# A nanobody against dTMP kinase from Hexamita inflata

The target, dTMP kinase: MPGQFIVVEGLDRCGKDTQINLLLQSMPDAIKFNFPNEQLESGRKCRQYLLQQIQLTDFEINELYALNRRETMPEIVKLLNENKTVICSRYAFSGVAYTSAKGNMTLEEALQADKGILIPNITLFIYSEPKDIQQRFNGNDRYENVEFQEKVLNQFRQIKNHRGVGQWKEILVNKGIEETFKEVKQAIQECTETGVKYGLFE

The starting nanobody, numbered sequentially along its chain: QVQLQESGGGLVQAGGSLRLSCAGSGRTIDDYEMAWFRQAPGKEREFVSSINSDGTDTVYRDSVKGRFTIARDNAANAVYLQMNSLKPEDTAVYYCAAVDLAIPAVYWGQGTQVTVSS

This is the structural model for those sequences.
């Protein structure tokens, strides 16, 4: 039976990484994947961009992240065909949502570079309402933590309804870590999709 | 989101040494690339050094190579910058940064002043 490609998405500060850690503990044979894949030159260039060692436009960095994901697909396919479950912390959906939320590219423009890569068997979107994060803001941080996260949430909801995204489960964090994890496990247990499926956003 | 707080700055004579610390809180630093930047008065912020998540790959600005050493201690949730053979041109506010490559995002500390007197 082929492995599952599980993507865990979420807003900043919503407990996504806690849930991923719990999930990995419950599935010791699962392989965790992070993007960008720094074994590839494209992923190392993404790091160089963030460390201000090279300069790229918003379009160019979006293309570079998408290239890195596309170049990584054979590695993930191999794992799935070896009956390994892959748990991916953020995927193209984060790239598209955060890029479009900045306002310099539309959602449709931002997603073009990722068309045709793997569709996750299930995407778990873990979020808290942005205003419940209760982050103080000033001129140094701007209002991006709350207002920006609201824009990001809106972009994720548009992505959820886009063609070619696969099974999507929104999980609101409002009852604590253990209750959220029960929902995470239940969503995965109810997912019958397995194995390789191409055609993201198509 | 990780919160970062630098410490260990101060006034030191040329040729001296300082060790900067950057304590993480709110989240572990385990999955972040960690970096030091600095900003001298009237200048743009510039890269100093970085270290990948497992500590196996370090990068240094040419002007500090051989004098500065970056290190991380994931168990202590901290990153350090050992600065030796300090020169007046090393005078700056030093910032710790955590890099989330996946979003992407960079989370900054508040900075610590290093002043190297002749």
């Amino acid at each position: 039976m082929p492995g599952q490609f599980i993507v865990v998405e979420g807003l900043d500060r919503c407990g996504k990484d806690t849930q991923i850690n719990l999930l990995l503990q419950s599935m010791p044979d699962a392989i965790k994947f992070n993007f960008p894949n720094e074994q590839l030159e494209s992923g190392r260039k993404c790091r160089q961009y963030l460390l201000q060692q090279i300069q790229l436009t918003d379009f160019e960095i979006n293309e570079l992240y998408a290239l890195n994901r596309r170049e990584t697909m054979p590695e993930i396919v191999k794992l799935l065909n070896e009956n390994k479950t892959v748990i991916c912390s953020r995927y193209a959906f984060s790239g598209v949502a955060y890029t479009s939320a900045k306002g310099n590219m539309t959602l449709e423009e931002a997603l073009q570079a990722d068309k045709g890569i793997l569709i996750p068997n299930i995407t778990l979107f873990i979020y808290s309402e942005p205003k419940d994060i209760q982050q103080r803001f000033n001129g140094n941080d701007r209002y991006e933590n709350v207002e920006f996260q609201e824009k990001v949430l809106n972009q994720f909801r548009q992505i959820k309804n886009h063609r070619g995204v696969g099974q999507w489960k929104e999980i609101l964090v409002n009852k604590g870590i253990e209750e959220t994890f029960k929902e995470v496990k239940q969503a995965i247990q109810e997912c019958t999709e397995t194995g390789v499926k191409y055609g993201l956003f198509e | 989101q990780v919160q970062l707080q630098e410490s260990g700055g101060g006034l030191v004579q040329a040729g001296g040494s300082l060790r900067l610390s950057c304590a993480g809180s709110g989240r572990t630093i385990d999955d972040y690339e960690m970096a030091w930047f600095r900003q001298a008065p009237g200048k743009e912020r510039e890269f100093v050094s970085s270290i990948n998540s497992d500590g196996t790959d370090t990068v240094y600005r040419d002007s500090v190579k051989g004098r500065f050493t970056i290190a991380r201690d994931n168990a202590a949730n901290a990153v350090y910058l050992q600065m030796n053979s300090l020169k007046p041109e090393d005078t700056a506010v030093y910032y710790c940064a955590a890099v989330d490559l996946a979003i992407p995002a960079v989370y900054w500390g508040q900075g610590t002043q290093v002043t190297v007197s002749s």

The site combined target helices, carrying Arg47, Leu50, Leu51, Tyr65 and Tyr98, with loops bearing Asp12, Arg13, Pro36, Glu38 and Arg90. The nanobody's CDR3 loop lay across it, flanked by CDR1 and CDR2, while framework residues Phe37 and Phe47 covered target Leu51.

All structures and outcomes here were computational predictions, not measured in any experiment. Each candidate carried nanobody mutations and was compared with the baseline, the best design up to that point.

## CDR3 near target Tyr98 and Asp12

We began with Ile103Glu in CDR3, which was disfavored by the calculation. The isoleucine had rested against target Tyr98. Glutamate lay against Arg90 instead, but also approached Asp12, so lost hydrophobic contact and charge repulsion probably both counted against it.

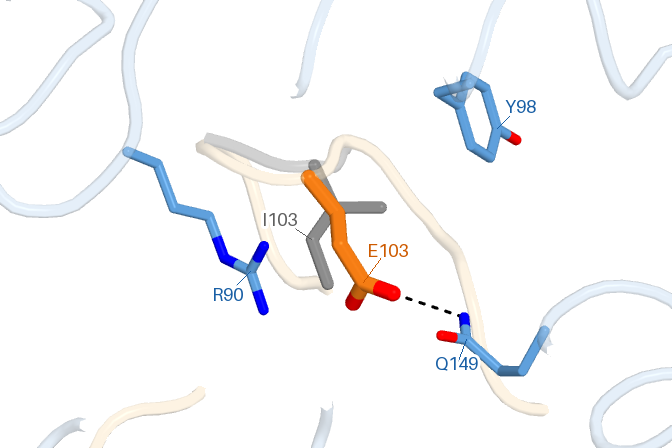
Ile103Glu with target Arg90, Tyr98 and Gln149, showing the old side chain in gray, the new in orange and the target in blue. Dashes in these pictures mark polar contacts in a single prediction; the description keeps to bonds found in a majority of the models.

With Tyr107Pro, also in CDR3, predicted affinity rose, and this became the baseline. Tyrosine's hydrogen bond to target Asp12 disappeared, and proline only grazed Asp141. But the pose shifted: nanobody Asp100 gained a salt bridge to target Arg90, while the Pro104 backbone hydrogen-bonded to target Lys102. The benefit may have come from that repositioning.

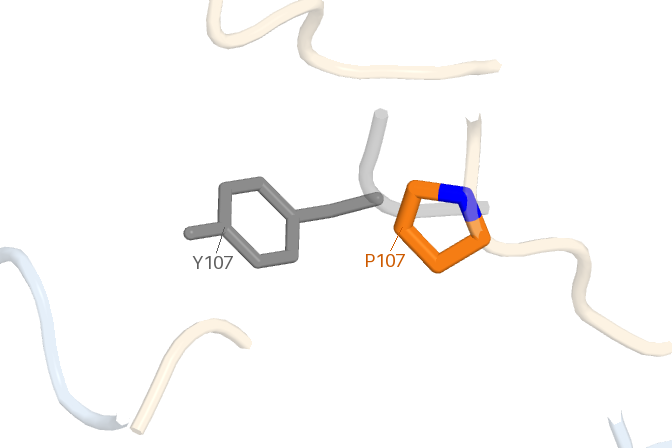
Tyr107Pro, with the old binder laid onto the new pose and no target residue near enough to draw.

## The central loop and its neighbors

Ser50Lys in CDR2 with Asp100Leu in CDR3 gave a much poorer predicted binder. No reliable pose emerged, so only the old contacts could guide us. Serine had skimmed target Leu51, while aspartate formed salt bridges with Arg13 and Arg90. Leucine could not pair with those charges, though the lysine may also have hurt.

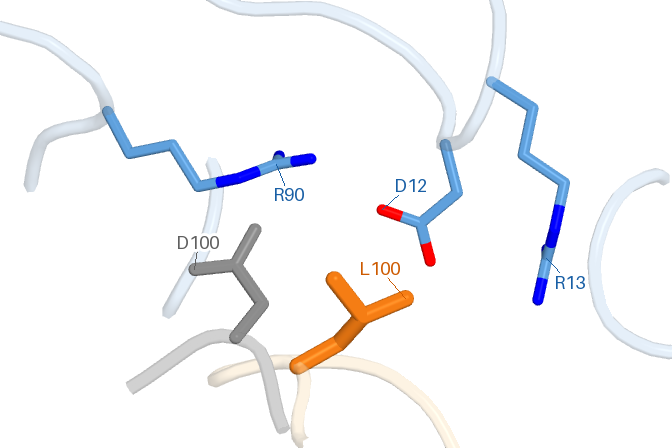
Asp100Leu with target Asp12, Arg13 and Arg90.

The CDR3 pair Leu101Gly and Ile103Val was computed to be strongly unfavorable, and the model could not settle on a placement. Leucine had nestled among target Pro36, Arg47 and Leu50, and isoleucine against Arg90 and Tyr98. Shrinking both plausibly stripped too much nonpolar surface from the center.

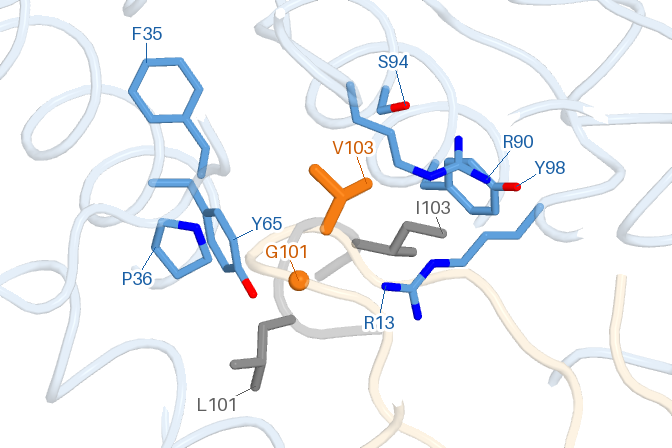
Leu101Gly and Ile103Val laid onto the earlier pose, with target Pro36, Tyr65, Arg90 and Tyr98.

Next came Arg27Lys and Tyr32Met in CDR1, with Ala102Trp in CDR3, and predicted affinity fell sharply. The original residues had touched target Cys14, Arg13 and Arg90, respectively. Tryptophan may have been too large for alanine's space, but without a trustworthy pose the cause stayed open.

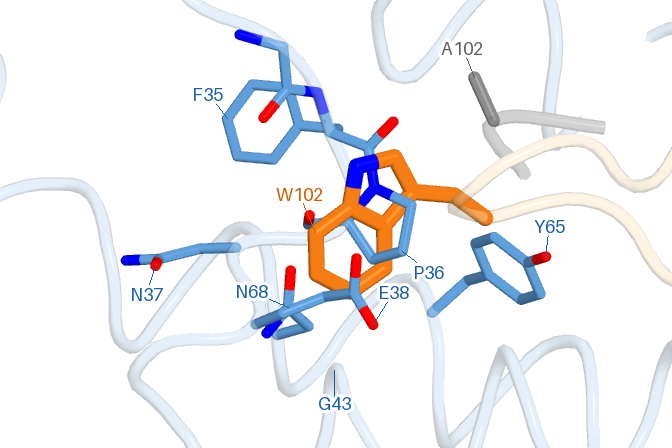
Ala102Trp laid onto the earlier pose, with target Phe35, Pro36 and Tyr65.

Val59Thr in CDR2, combined with Leu101Phe and Ile103Ser, was heavily disfavored by the calculation and yielded no dependable complex. Valine had only brushed target Gln53. The other mutations seemed likelier causes, placing a rigid ring where leucine met Pro36 and Leu50, and a small polar group where isoleucine met Tyr98.

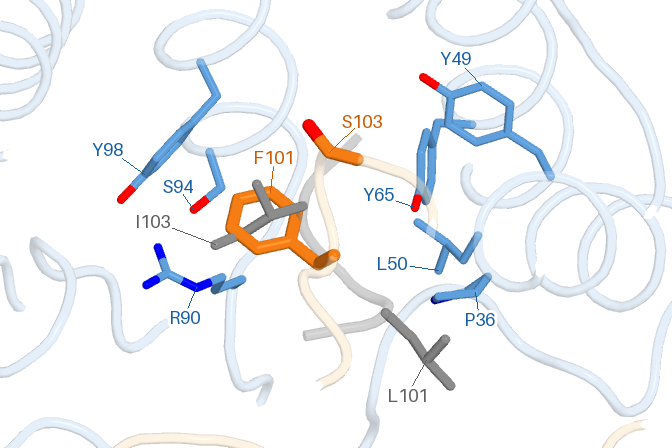
Leu101Phe and Ile103Ser with target Pro36, Leu50, Arg90 and Tyr98.

Tyr32Ser and Ala35Tyr in CDR1, together with Asp100Asn, made a far poorer predicted binder whose position was uncertain. The mutations removed the ring lying against target Arg13, added bulk at a glancing contact with Leu51, and neutralized the partner of Arg13 and Arg90. Any could have contributed.

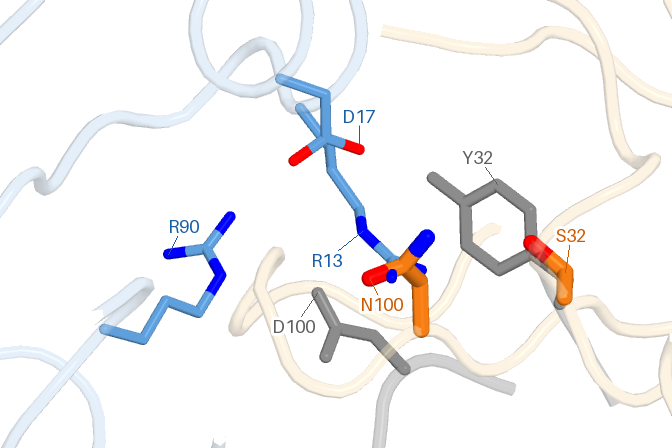
Asp100Asn and Tyr32Ser laid onto the earlier pose, with target Arg13, Asp17 and Arg90.

For Ile103Phe with Pro104Val in CDR3, predicted affinity dropped steeply, again without a credible pose. Both original residues had contacted target Tyr98, and proline also met Tyr65. The replacements remained hydrophobic, suggesting that shape mattered here too.

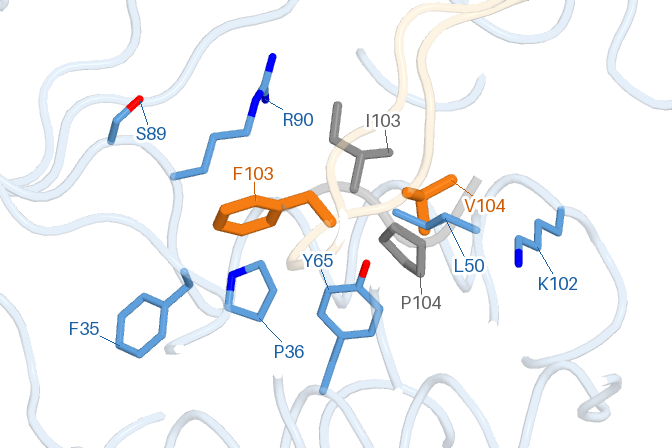
Ile103Phe and Pro104Val laid onto the earlier pose, with target Tyr65, Arg90 and Lys102.

Pro104Ala alone left predicted affinity essentially unchanged, so the baseline stood. Alanine kept the contact with target Tyr65 but lost Tyr98 and the backbone hydrogen bond to Lys102. As the pose moved, nanobody Arg27 gained a salt bridge to target Asp17, while Asp100 lost its bridge to Arg90. These exchanges apparently balanced out.

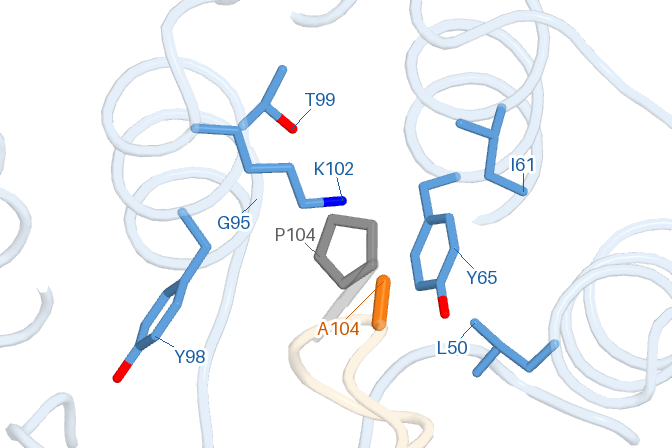
Pro104Ala with target Tyr65, Tyr98 and Lys102.

Ala102Pro with Ala105Glu, both in CDR3, was computed to be highly unfavorable, leaving no convincing arrangement. The alanines had sat against target Arg90 and Tyr143, respectively. Proline could have constrained the backbone awkwardly, or glutamate could have put a charge where it was poorly accommodated.

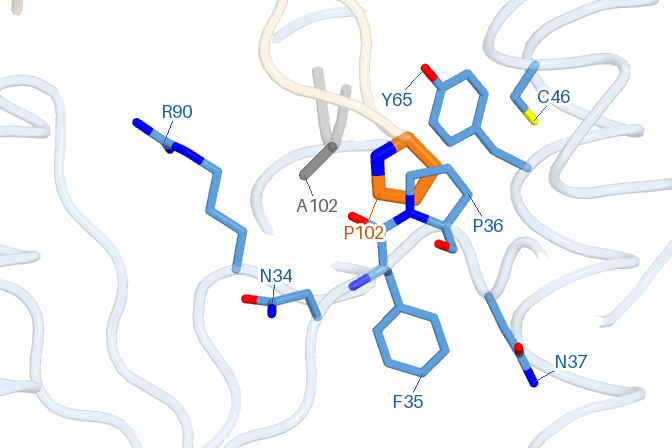
Ala102Pro laid onto the earlier pose, with target Pro36, Tyr65 and Arg90.

Asp100Tyr, Leu101Trp and Pro104Gln together were strongly disfavored by the calculation, which could not place the nanobody reliably. The combination removed the charge facing target Arg13 and Arg90 and enlarged the residues beside Leu50 and Tyr65, so crowding may have compounded the lost salt bridges.

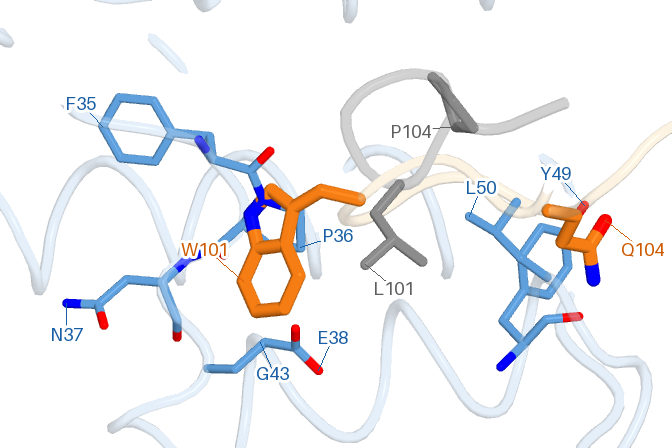
Leu101Trp and Pro104Gln laid onto the earlier pose, with target Pro36, Glu38 and Leu50.

## CDR1 at target Arg13

Tyr32Asp by itself was a much poorer predicted binder, with no well-defined pose. Tyrosine had lain against target Arg13, and an opposite charge did not substitute for it. Methionine and serine here had also appeared in strongly disfavored combinations, consistent with this baseline relying on the aromatic ring.

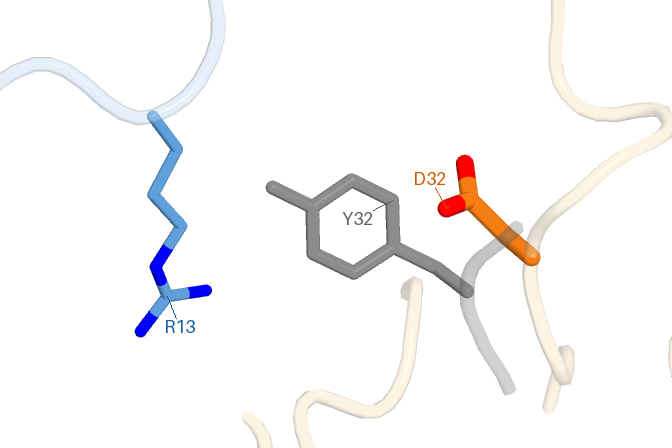
Tyr32Asp with target Arg13.

## CDR3 and CDR2 along the target helices

With Leu101Ile, Pro104Lys and Pro107Arg, predicted affinity fell. Isoleucine retained leucine's contacts and added target Glu38 and Cys46. Lysine stayed against Tyr65 and hydrogen-bonded to Thr99, but lost Tyr98 and Lys102, while arginine only skirted Phe137 and Asn145. The shifted pose also separated nanobody Asp100 and Ala102 from target Arg90, and Val106 from Leu50. The losses seemingly outweighed the gains.

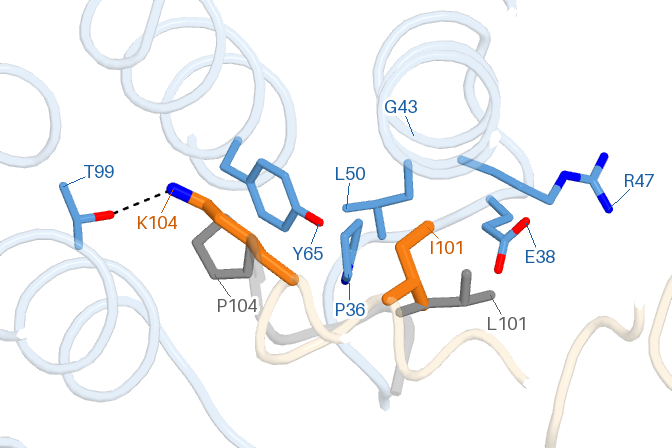
Leu101Ile and Pro104Lys with target Pro36, Leu50, Tyr65 and Thr99.

Ser50Trp, Pro104Ala and Pro107Tyr were strongly favored by the calculation, and all entered the baseline. Where serine had scarcely reached target Leu51, tryptophan lay against both Leu51 and Arg47, a surface suited to a broad ring. Alanine kept Tyr65 and the backbone bond to Lys102, while the restored tyrosine only brushed Asp12.

The pose shifted, bringing nanobody Gly26 into a backbone hydrogen bond with target Arg13 and Arg27 into a salt bridge with Asp17, although the bridges to Arg47 and Arg90 were lost. Since Pro104Ala had been neutral and Tyr107 merely restored the starting residue, tryptophan was the likeliest contributor, but it was never tried alone.

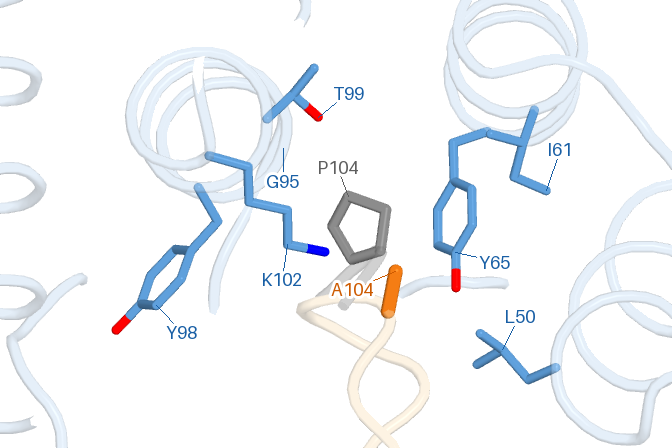
Pro104Ala with target Tyr65, Tyr98 and Lys102.

## The pocket around nanobody position 101

Leu101Phe on its own was computed to be unfavorable. Phenylalanine touched the same target residues as leucine, namely Pro36, Glu38, Cys46, Arg47 and Leu50, and kept the backbone hydrogen bond to Tyr65. Elsewhere, the Gly26 and Arg27 bonds just described were lost, and nanobody Asp100 approached the like-charged target Asp12. Although the bridge to Arg47 returned, fitting the ring may have strained the wider interface.

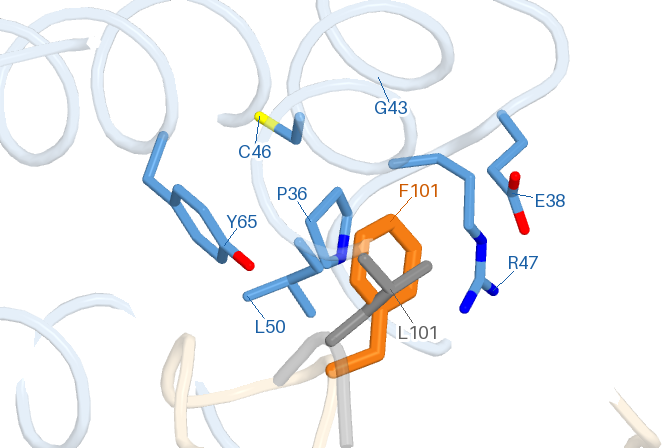
Leu101Phe with target Pro36, Cys46, Arg47, Leu50 and Tyr65.

Leu101Met with Ala102Ser gave a better predicted binder, and both were kept. Methionine preserved leucine's contacts, perhaps fitting more easily with its flexible, unbranched chain. Serine made only light contact with target Phe35, Pro36, Arg90 and Ser94, whereas alanine had pressed against Arg90. Framework Trp108 also gained contact with target Gln52. The contacts did not clearly explain the gain or single out either mutation.

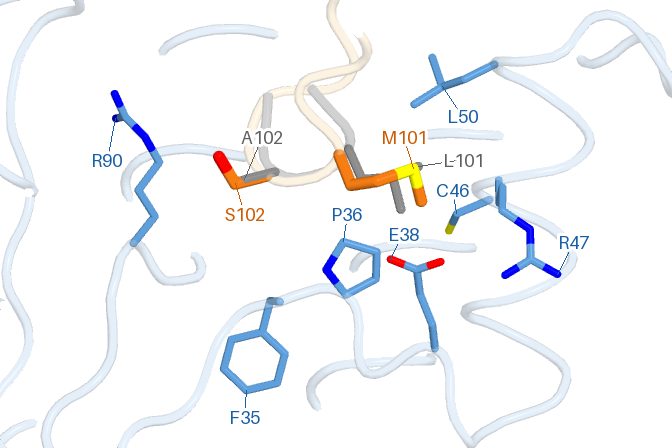
Leu101Met and Ala102Ser with target Phe35, Pro36, Arg47, Leu50 and Arg90.

## The whole interface

That candidate was the best overall: QVQLQESGGGLVQAGGSLRLSCAGSGRTIDDYEMAWFRQAPGKEREFVSWINSDGTDTVYRDSVKGRFTIARDNAANAVYLQMNSLKPEDTAVYYCAAVDMSIAAVYWGQGTQVTVSS

It differed from the start by Ser50Trp, Leu101Met, Ala102Ser and Pro104Ala. Its predicted affinity was far higher, and its interface was modeled with confidence.

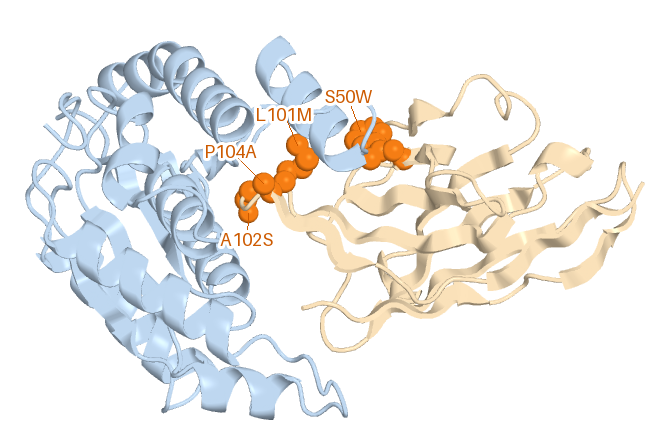
The final complex, with the target pale blue, the binder pale orange and side chains differing from the start as orange spheres.

For this target, the predictions favored a largely hydrophobic center. Nanobody position 101 suited a nonaromatic, nonpolar side chain, methionine or leucine, among target Pro36, Cys46, Arg47 and Leu50, with its backbone bonded to Tyr65. The best design paired this with Ile103 against target Tyr98, small residues at 102 and 104, and Val99 and Val106 over Leu50. Aromatic Trp50, Phe37 and Phe47 covered target Leu51, while CDR1 made polar bonds to Arg13 and Asp17.

The calculations argued against glutamate at 103, phenylalanine at 101 and aspartate in place of Tyr32. More tentatively, since these changes came only in combinations, they discouraged replacing Asp100 or adding bulk at 102 and 104.